Substitutions in a minibinder directed at a bacterial response regulatory domain

Target sequence: MTGAIERYDLRPLKILVIDDEPAMTEVLKGILTRCGVGEVKTSGDAAMAFEQMRYGVPDIIIVDWEMEPLDGGDFLRLVRNDNRFVEREIGLFIITGFPEEWRVNQAIRAGADDFIAKPVSTTGVKTKLFRYIDRKRKDLQTRCLNPKYARLNSLEAHG

Starting binder sequence: SNISTPKARRDLARAHRNRQKLLRWSQVLRSFRPGDEGFVADATRIIARLEAAIGLIESGGATLDDLRAFQPFIEDVKDFIRAV

The two are predicted to dock like this:
């Protein structure tokens, strides 16, 4: 009798994952696919990913904090201040194995919308995606609305 | 400088990996358009410095002692990005 019908269907969602460890990008792709995300692209190189965004801007980027020579914070700052992307309202999530308070605060000040601590889980990632859409992305609230959820609410309102 | 020590080999391997990444980042910085004309000029100077540093690594002109000097360029780039 609980709310088994999920509010969102994530098939319309496009996510880019950036992490220079190939094993981690495969894990995240698997997790995001299990969340129901319809398009998951991965990159092992943040600079290449930045250039590739010119040809297809994702809805959300999940980027590792610990990268070299420039880190995830450097990447976030460039995305948030590039005139090509600043109006696209791209969701920026930091993933890290070291979610210390000062590091989380740095990520938020750099323009991150949220962070994900390693180890990651499907339930944890889905919860953060739903919360982000609910709070910040009215466009995605419409694009990702689960028609079964919408229909059930309509039937309850008339009944 | 003794490039046969384990530390020296790790430092050189790290420099070789970062060379390709620095080149790609220099290309990103060249294409960066923040809408601030002062920043565009600063970005152009930083790109020229990045290209010079990459050239030293690629030409084989860098020594192991020169690897230590490379890090200040990375920090300069990070400081520049942080000022955006």

The target was a bacterial response regulatory domain-containing protein, or possibly one domain of it. The site combined a hydrophobic patch (target Ala46, Ala47, Phe50, Pro69, Leu70, Phe75 and Leu78) with charged neighbours, including Asp20, Asp45, Glu51, Arg54, Glu68, Asp74, Arg77 and Asp82. The 84-residue binder met it mainly through helices 1 and 3. All structures and binding outcomes here came from computation, not experiment.

Trial 1 introduced F32T/K78A into the starting design, and the modelled interaction became much weaker. Binder Phe32, in helix 1, had rested against target Leu78, Asn81 and Asp82, while binder Lys78, in helix 3, had touched target Leu70 and Asp74 and formed a salt bridge with Asp71. The variant could not be placed reliably. Loss of the ring, the long cationic side chain or both may have been responsible.

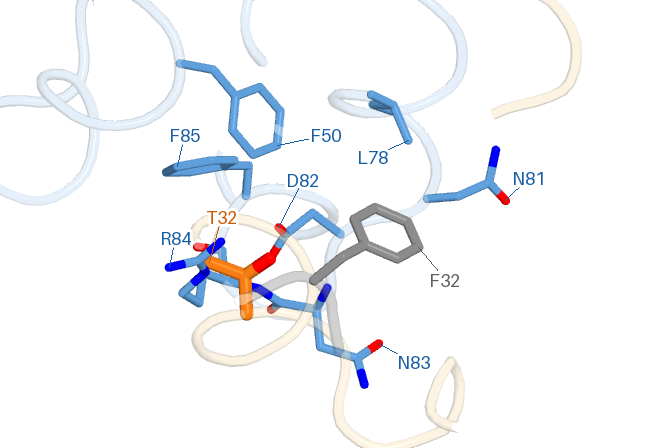
F32T overlaid on the earlier design's pose, with the old side chain gray, the new one orange and target residues, including Leu78, Asn81 and Asp82, blue. Dashes in these pictures mark polar contacts in a single prediction; some don't hold up in repeat predictions, and the text doesn't count them.

Trial 2, F32Y/R82Q, strengthened the modelled interaction relative to the starting design. Binder Tyr32 kept an aromatic ring, lay against target Phe50, Leu78 and Asp82, and hydrogen-bonded to the backbone of Leu78, Asn81 and Asp82. In helix 3, binder Arg82 had leaned on target Arg77, whereas the glutamine hydrogen-bonded to target Asp74 and, through its own backbone, to Arg77. Removing a positive charge beside an arginine may have helped, although neither substitution was isolated here. Both were carried forward.

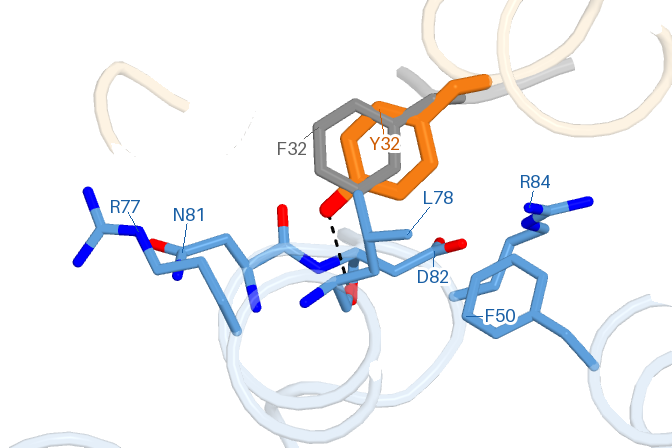
F32Y with target Phe50, Leu78, Asn81 and Asp82.

With Y32T in trial 3, the modelled interaction was far weaker than in the best design so far. No dependable pose emerged once threonine replaced the ring that had contacted target Phe50, Leu78 and Asp82. This single substitution suggested that a short, polar side chain could not span that surface.

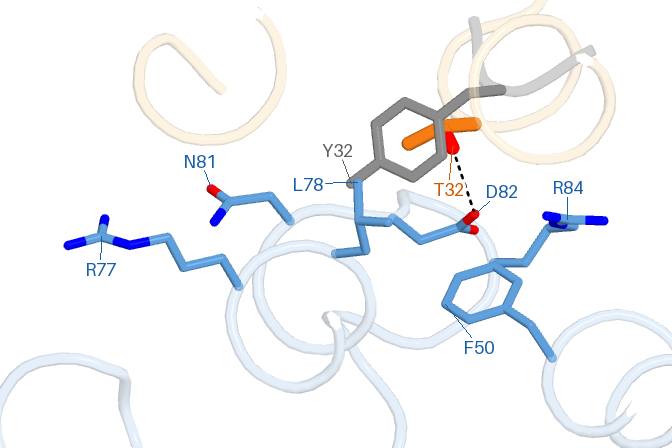
Y32T near target Phe50, Leu78 and Asp82.

Trial 4 tested S1N/R19L and gave a stronger modelled interaction. Neither binder position, at the N terminus and in helix 1 respectively, made a persistent target contact before or after. Elsewhere, binder Leu22 gained contact with target Leu70, and binder Trp25 with target Phe50. Binder Tyr32 gave up its hydrogen bonds to target Leu78 and Asn81 and bonded to the backbone of Phe50. An indirect adjustment of the fit was plausible, but direct contacts did not explain the gain. Both substitutions were retained.

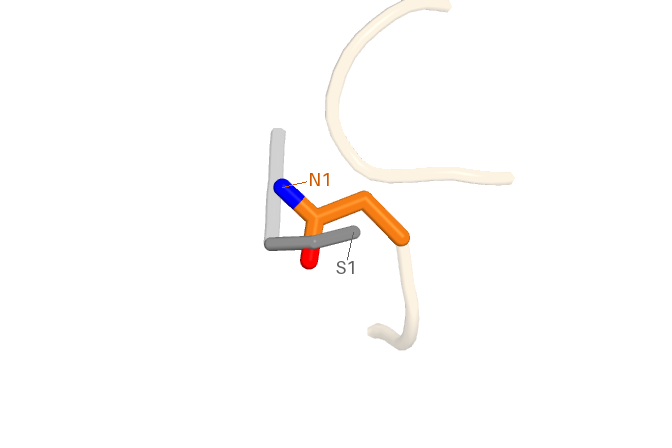
S1N, with no target residue near enough to be drawn.

In trial 5, V28F/P34D greatly weakened the modelled interaction. Binder Val28, in helix 1, had fitted against target Ala47 and Glu51, whereas the phenylalanine met target Phe50 instead. In the following loop, binder Pro34 had grazed target Arg84, and the aspartate found no lasting partner. Binder Ser31 also lost its hydrogen bond to target Arg54. The ring may have been too bulky, though the altered loop could also have contributed.

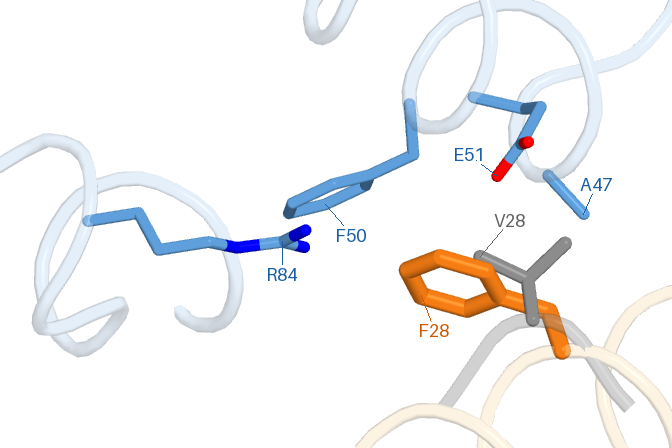
V28F with target Ala47, Phe50, Glu51 and Arg84.

Trial 6 combined N18T/L22I, and the modelled interaction again became much weaker. Both helix 1 positions still touched target Pro69, but the isoleucine lacked the leucine's contact with target Leu70, and the salt bridge from binder Arg14 to target Glu68 disappeared. Both new side chains branch close to the backbone, which may have suited this helical stretch poorly.

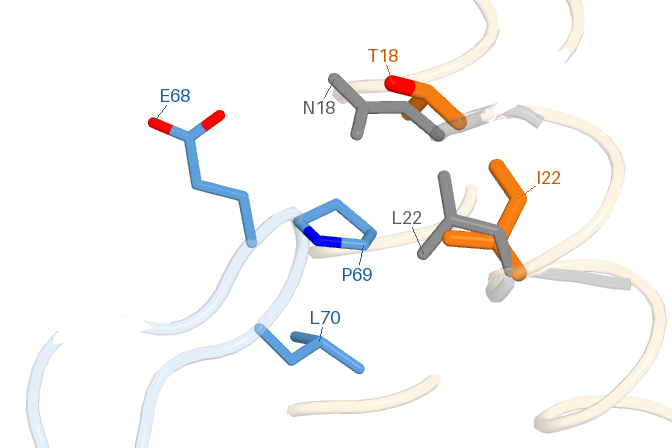
N18T/L22I beside target Glu68, Pro69 and Leu70.

R14K, in trial 7, left the modelled interaction essentially unchanged. Lysine preserved the salt bridge from helix 1 to target Glu68, suggesting that the positive charge mattered more than the group carrying it. The best design so far kept Arg14.

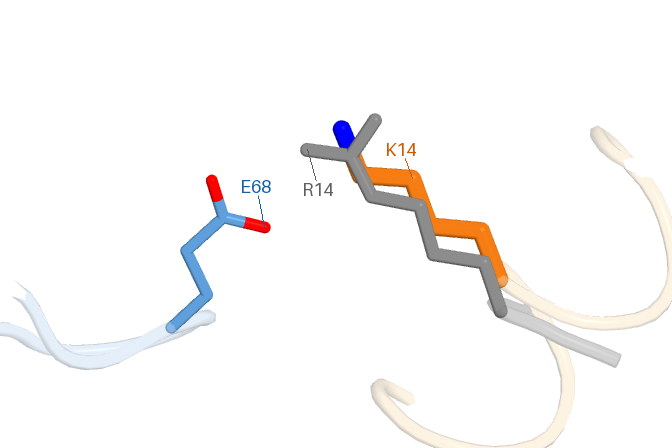
R14K with target Glu68.

Trial 8 introduced W25I/I81F and yielded a weaker modelled interaction. Binder Trp25, in helix 1, had covered much of the hydrophobic patch; isoleucine still reached target Ala46, Ala47 and Leu70, but not Phe50, Phe75 or Leu78. In helix 3, binder Ile81 had contacted target Leu70, while the phenylalanine only brushed target Leu78. Binder Lys21 lost its salt bridge to target Asp20, although binder Lys78 gained one to target Asp74. Reduced hydrophobic coverage probably outweighed the new contacts.

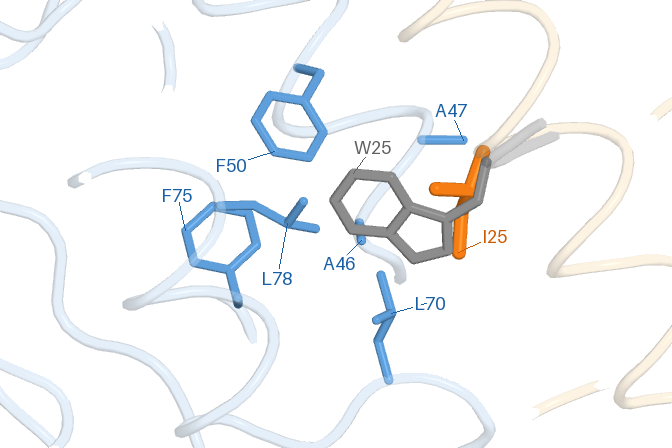
W25I among target Ala46, Ala47, Phe50, Leu70, Phe75 and Leu78.

In trial 9, Y32F made the modelled interaction stronger and was carried forward. Like the tyrosine, binder Phe32 lay against target Phe50, Glu51, Arg54, Asp82 and Phe85, but it lacked the hydrogen bonds to the Phe50 backbone and to Arg84. The ring thus appeared sufficient, and the hydroxyl may have cost more to desolvate than it returned. This hinted that R82Q had driven the gain in trial 2, although the background had changed since then.

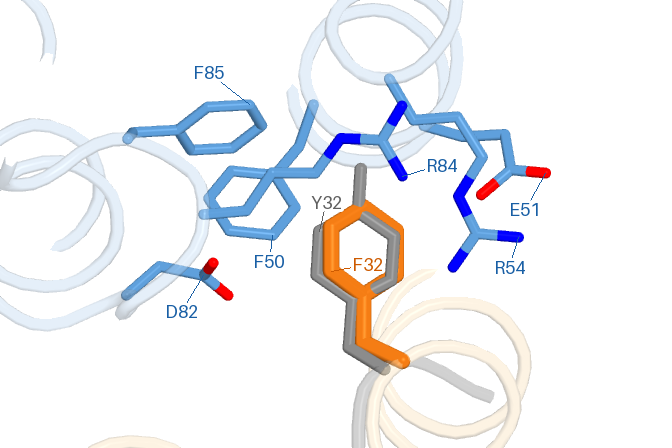
Y32F with target Phe50, Glu51, Arg54, Asp82, Arg84 and Phe85.

Trial 10, L22E/V28L, produced a far weaker modelled interaction and no trustworthy pose. Binder Leu22 had covered target Pro69 and Leu70, a nonpolar surface near acidic residues that would be expected to disfavor glutamate. A larger side chain at binder position 28 may also have crowded target Ala47 and Glu51, but the effects were not separable.

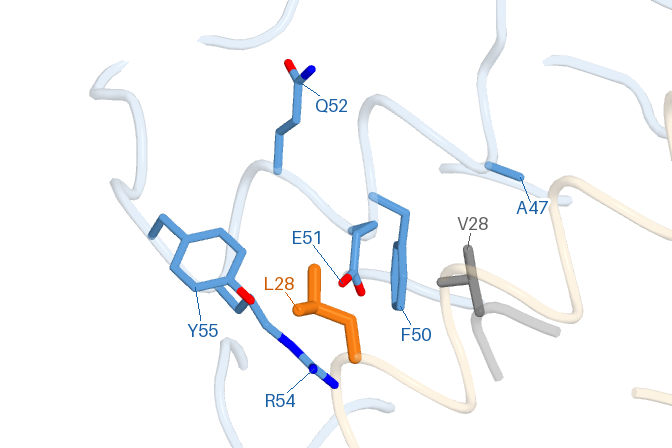
V28L superimposed on the earlier design's pose, near target Ala47, Phe50, Glu51 and Arg54.

After N18D in trial 11, the modelled interaction was weaker. Binder Asn18 had hydrogen-bonded to target Glu68 and touched Pro69; aspartate kept only the proline contact, and binder Arg14 lost its salt bridge to target Glu68. Replacing a hydrogen-bond donor with a negative charge probably repelled the glutamate.

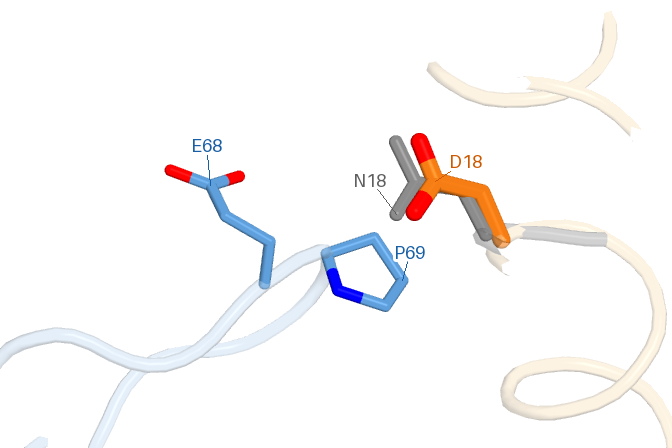
N18D beside target Glu68 and Pro69.

Trial 12 paired L22F/R24Y, which weakened the modelled interaction sharply. Binder Arg24, in helix 1, had lain along target Asp45 and Met48 and formed a salt bridge with the aspartate, which tyrosine could not reproduce. Phenylalanine may also have fitted target Pro69 and Leu70 less well than leucine. The variant's placement was too uncertain to distinguish these explanations.

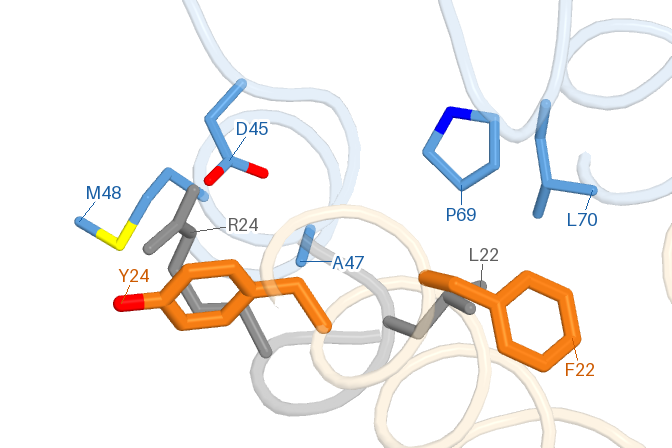
L22F/R24Y with target Asp45, Met48, Pro69 and Leu70.

I81R, in trial 13, made the modelled interaction much weaker. The arginine kept the isoleucine's contact with target Leu70, reached Leu78 and formed a salt bridge with Asp74, but it also came close to the positive charge of target Arg77. The binder's backbone hydrogen bond from this position to Arg77 was lost, as were helix 1 contacts with target Ala47, Glu51 and Arg54. Repulsion and a disturbed fit seemed to outweigh the added salt bridge.

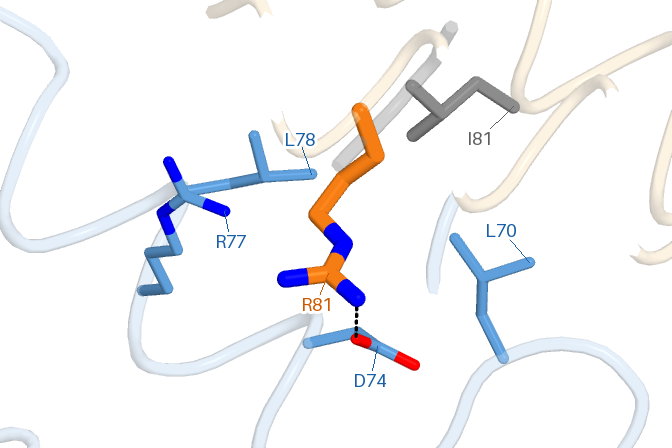
I81R near target Leu70, Asp74, Arg77 and Leu78.

Trial 14 tested L22M/F32M, and the modelled interaction weakened. Binder Met22 preserved the contacts with target Pro69 and Leu70. Binder Met32 kept target Phe50 and Arg54 and gained Arg84, but lost Glu51, Asp82 and Phe85, while binder Ser31 no longer hydrogen-bonded to target Arg54. A flexible chain may have replaced the ring only partly, though a cost from L22M could not be excluded.

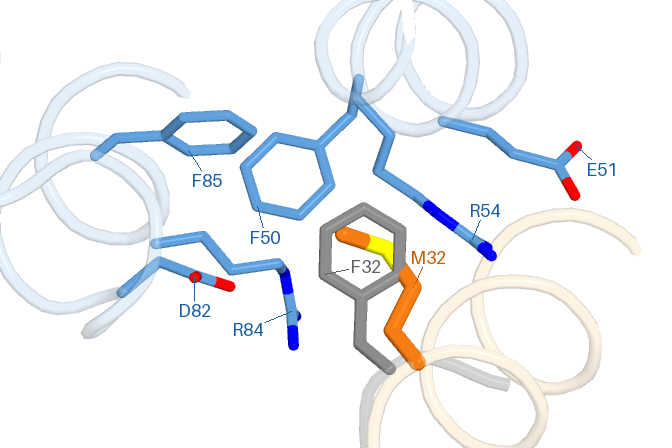
F32M with target Phe50, Glu51, Arg54, Asp82, Arg84 and Phe85.

In trial 15, W25F led to a far weaker modelled interaction. The smaller ring retained most of the tryptophan's partners but no longer reached target Phe75. Binder Lys21 also lost its salt bridge to target Asp20, and binder Arg24 its close fit against target Asp45 and Met48. The full indole therefore seemed both to fill the patch and to keep neighbouring residues in position.

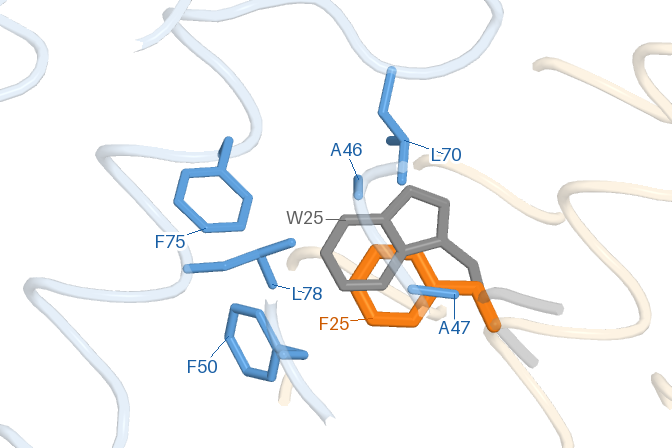
W25F among target Ala46, Ala47, Phe50, Leu70, Phe75 and Leu78.

Trial 16, L22K, greatly weakened the modelled interaction, leaving the binder without a well-defined position. Lysine put a charge where leucine had met target Pro69 and Leu70. Together with the earlier glutamate variant, this suggested that neither sign of charge suited that surface.

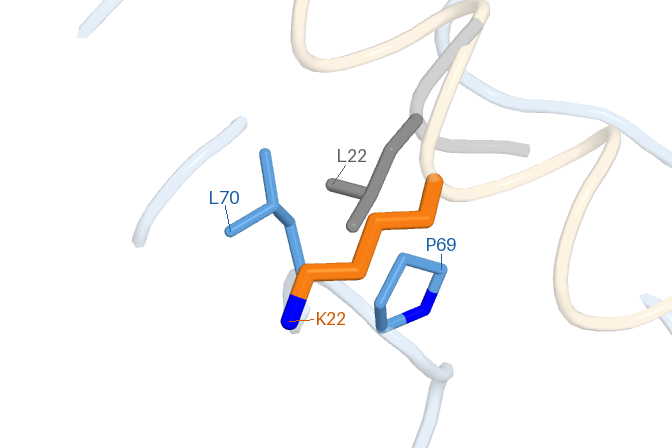
L22K beside target Pro69 and Leu70.

The best design overall came from trial 9. It carried S1N/R19L/R82Q, with Phe32 restored, and its modelled interaction was much stronger than that of the starting design, with a confidently predicted interface.

Final binder sequence: NNISTPKARRDLARAHRNLQKLLRWSQVLRSFRPGDEGFVADATRIIARLEAAIGLIESGGATLDDLRAFQPFIEDVKDFIQAV

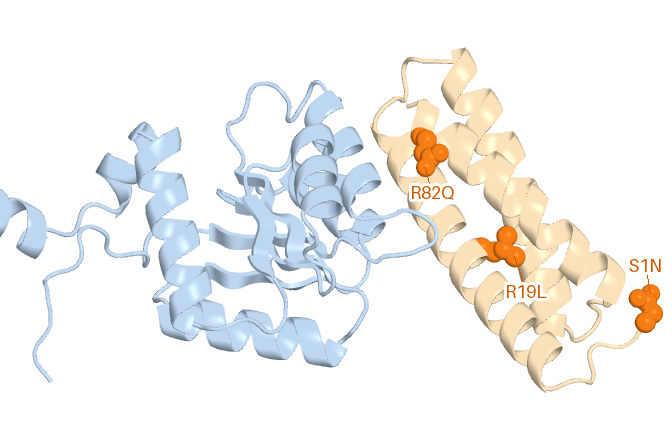
The whole final complex, with the target pale blue, the binder pale orange and side chains that differ from the start as orange spheres.

Overall, the predictions favored a hydrophobic face on binder helix 1: tryptophan at position 25 reaching target Phe75, and an aromatic ring at 32, preferably phenylalanine, against target Phe50. They also favored leucine at binder position 22 over target Pro69 and Leu70, and a compact valine at 28, although most evidence for these came from paired substitutions. Around this face, the preferred binder offered a cation at 14 and a neutral hydrogen-bond donor at 18 to target Glu68, and kept Lys21 and Arg24 opposite target Asp20 and Asp45. On helix 3 it had Lys78 and Ile81 against target Leu70, and a neutral Gln82 beside target Asp74 and Arg77. The predictions disfavored smaller side chains at binder positions 25 and 32, charge at 22, an acid at 18 and arginine at 81, even when that arginine formed a new salt bridge.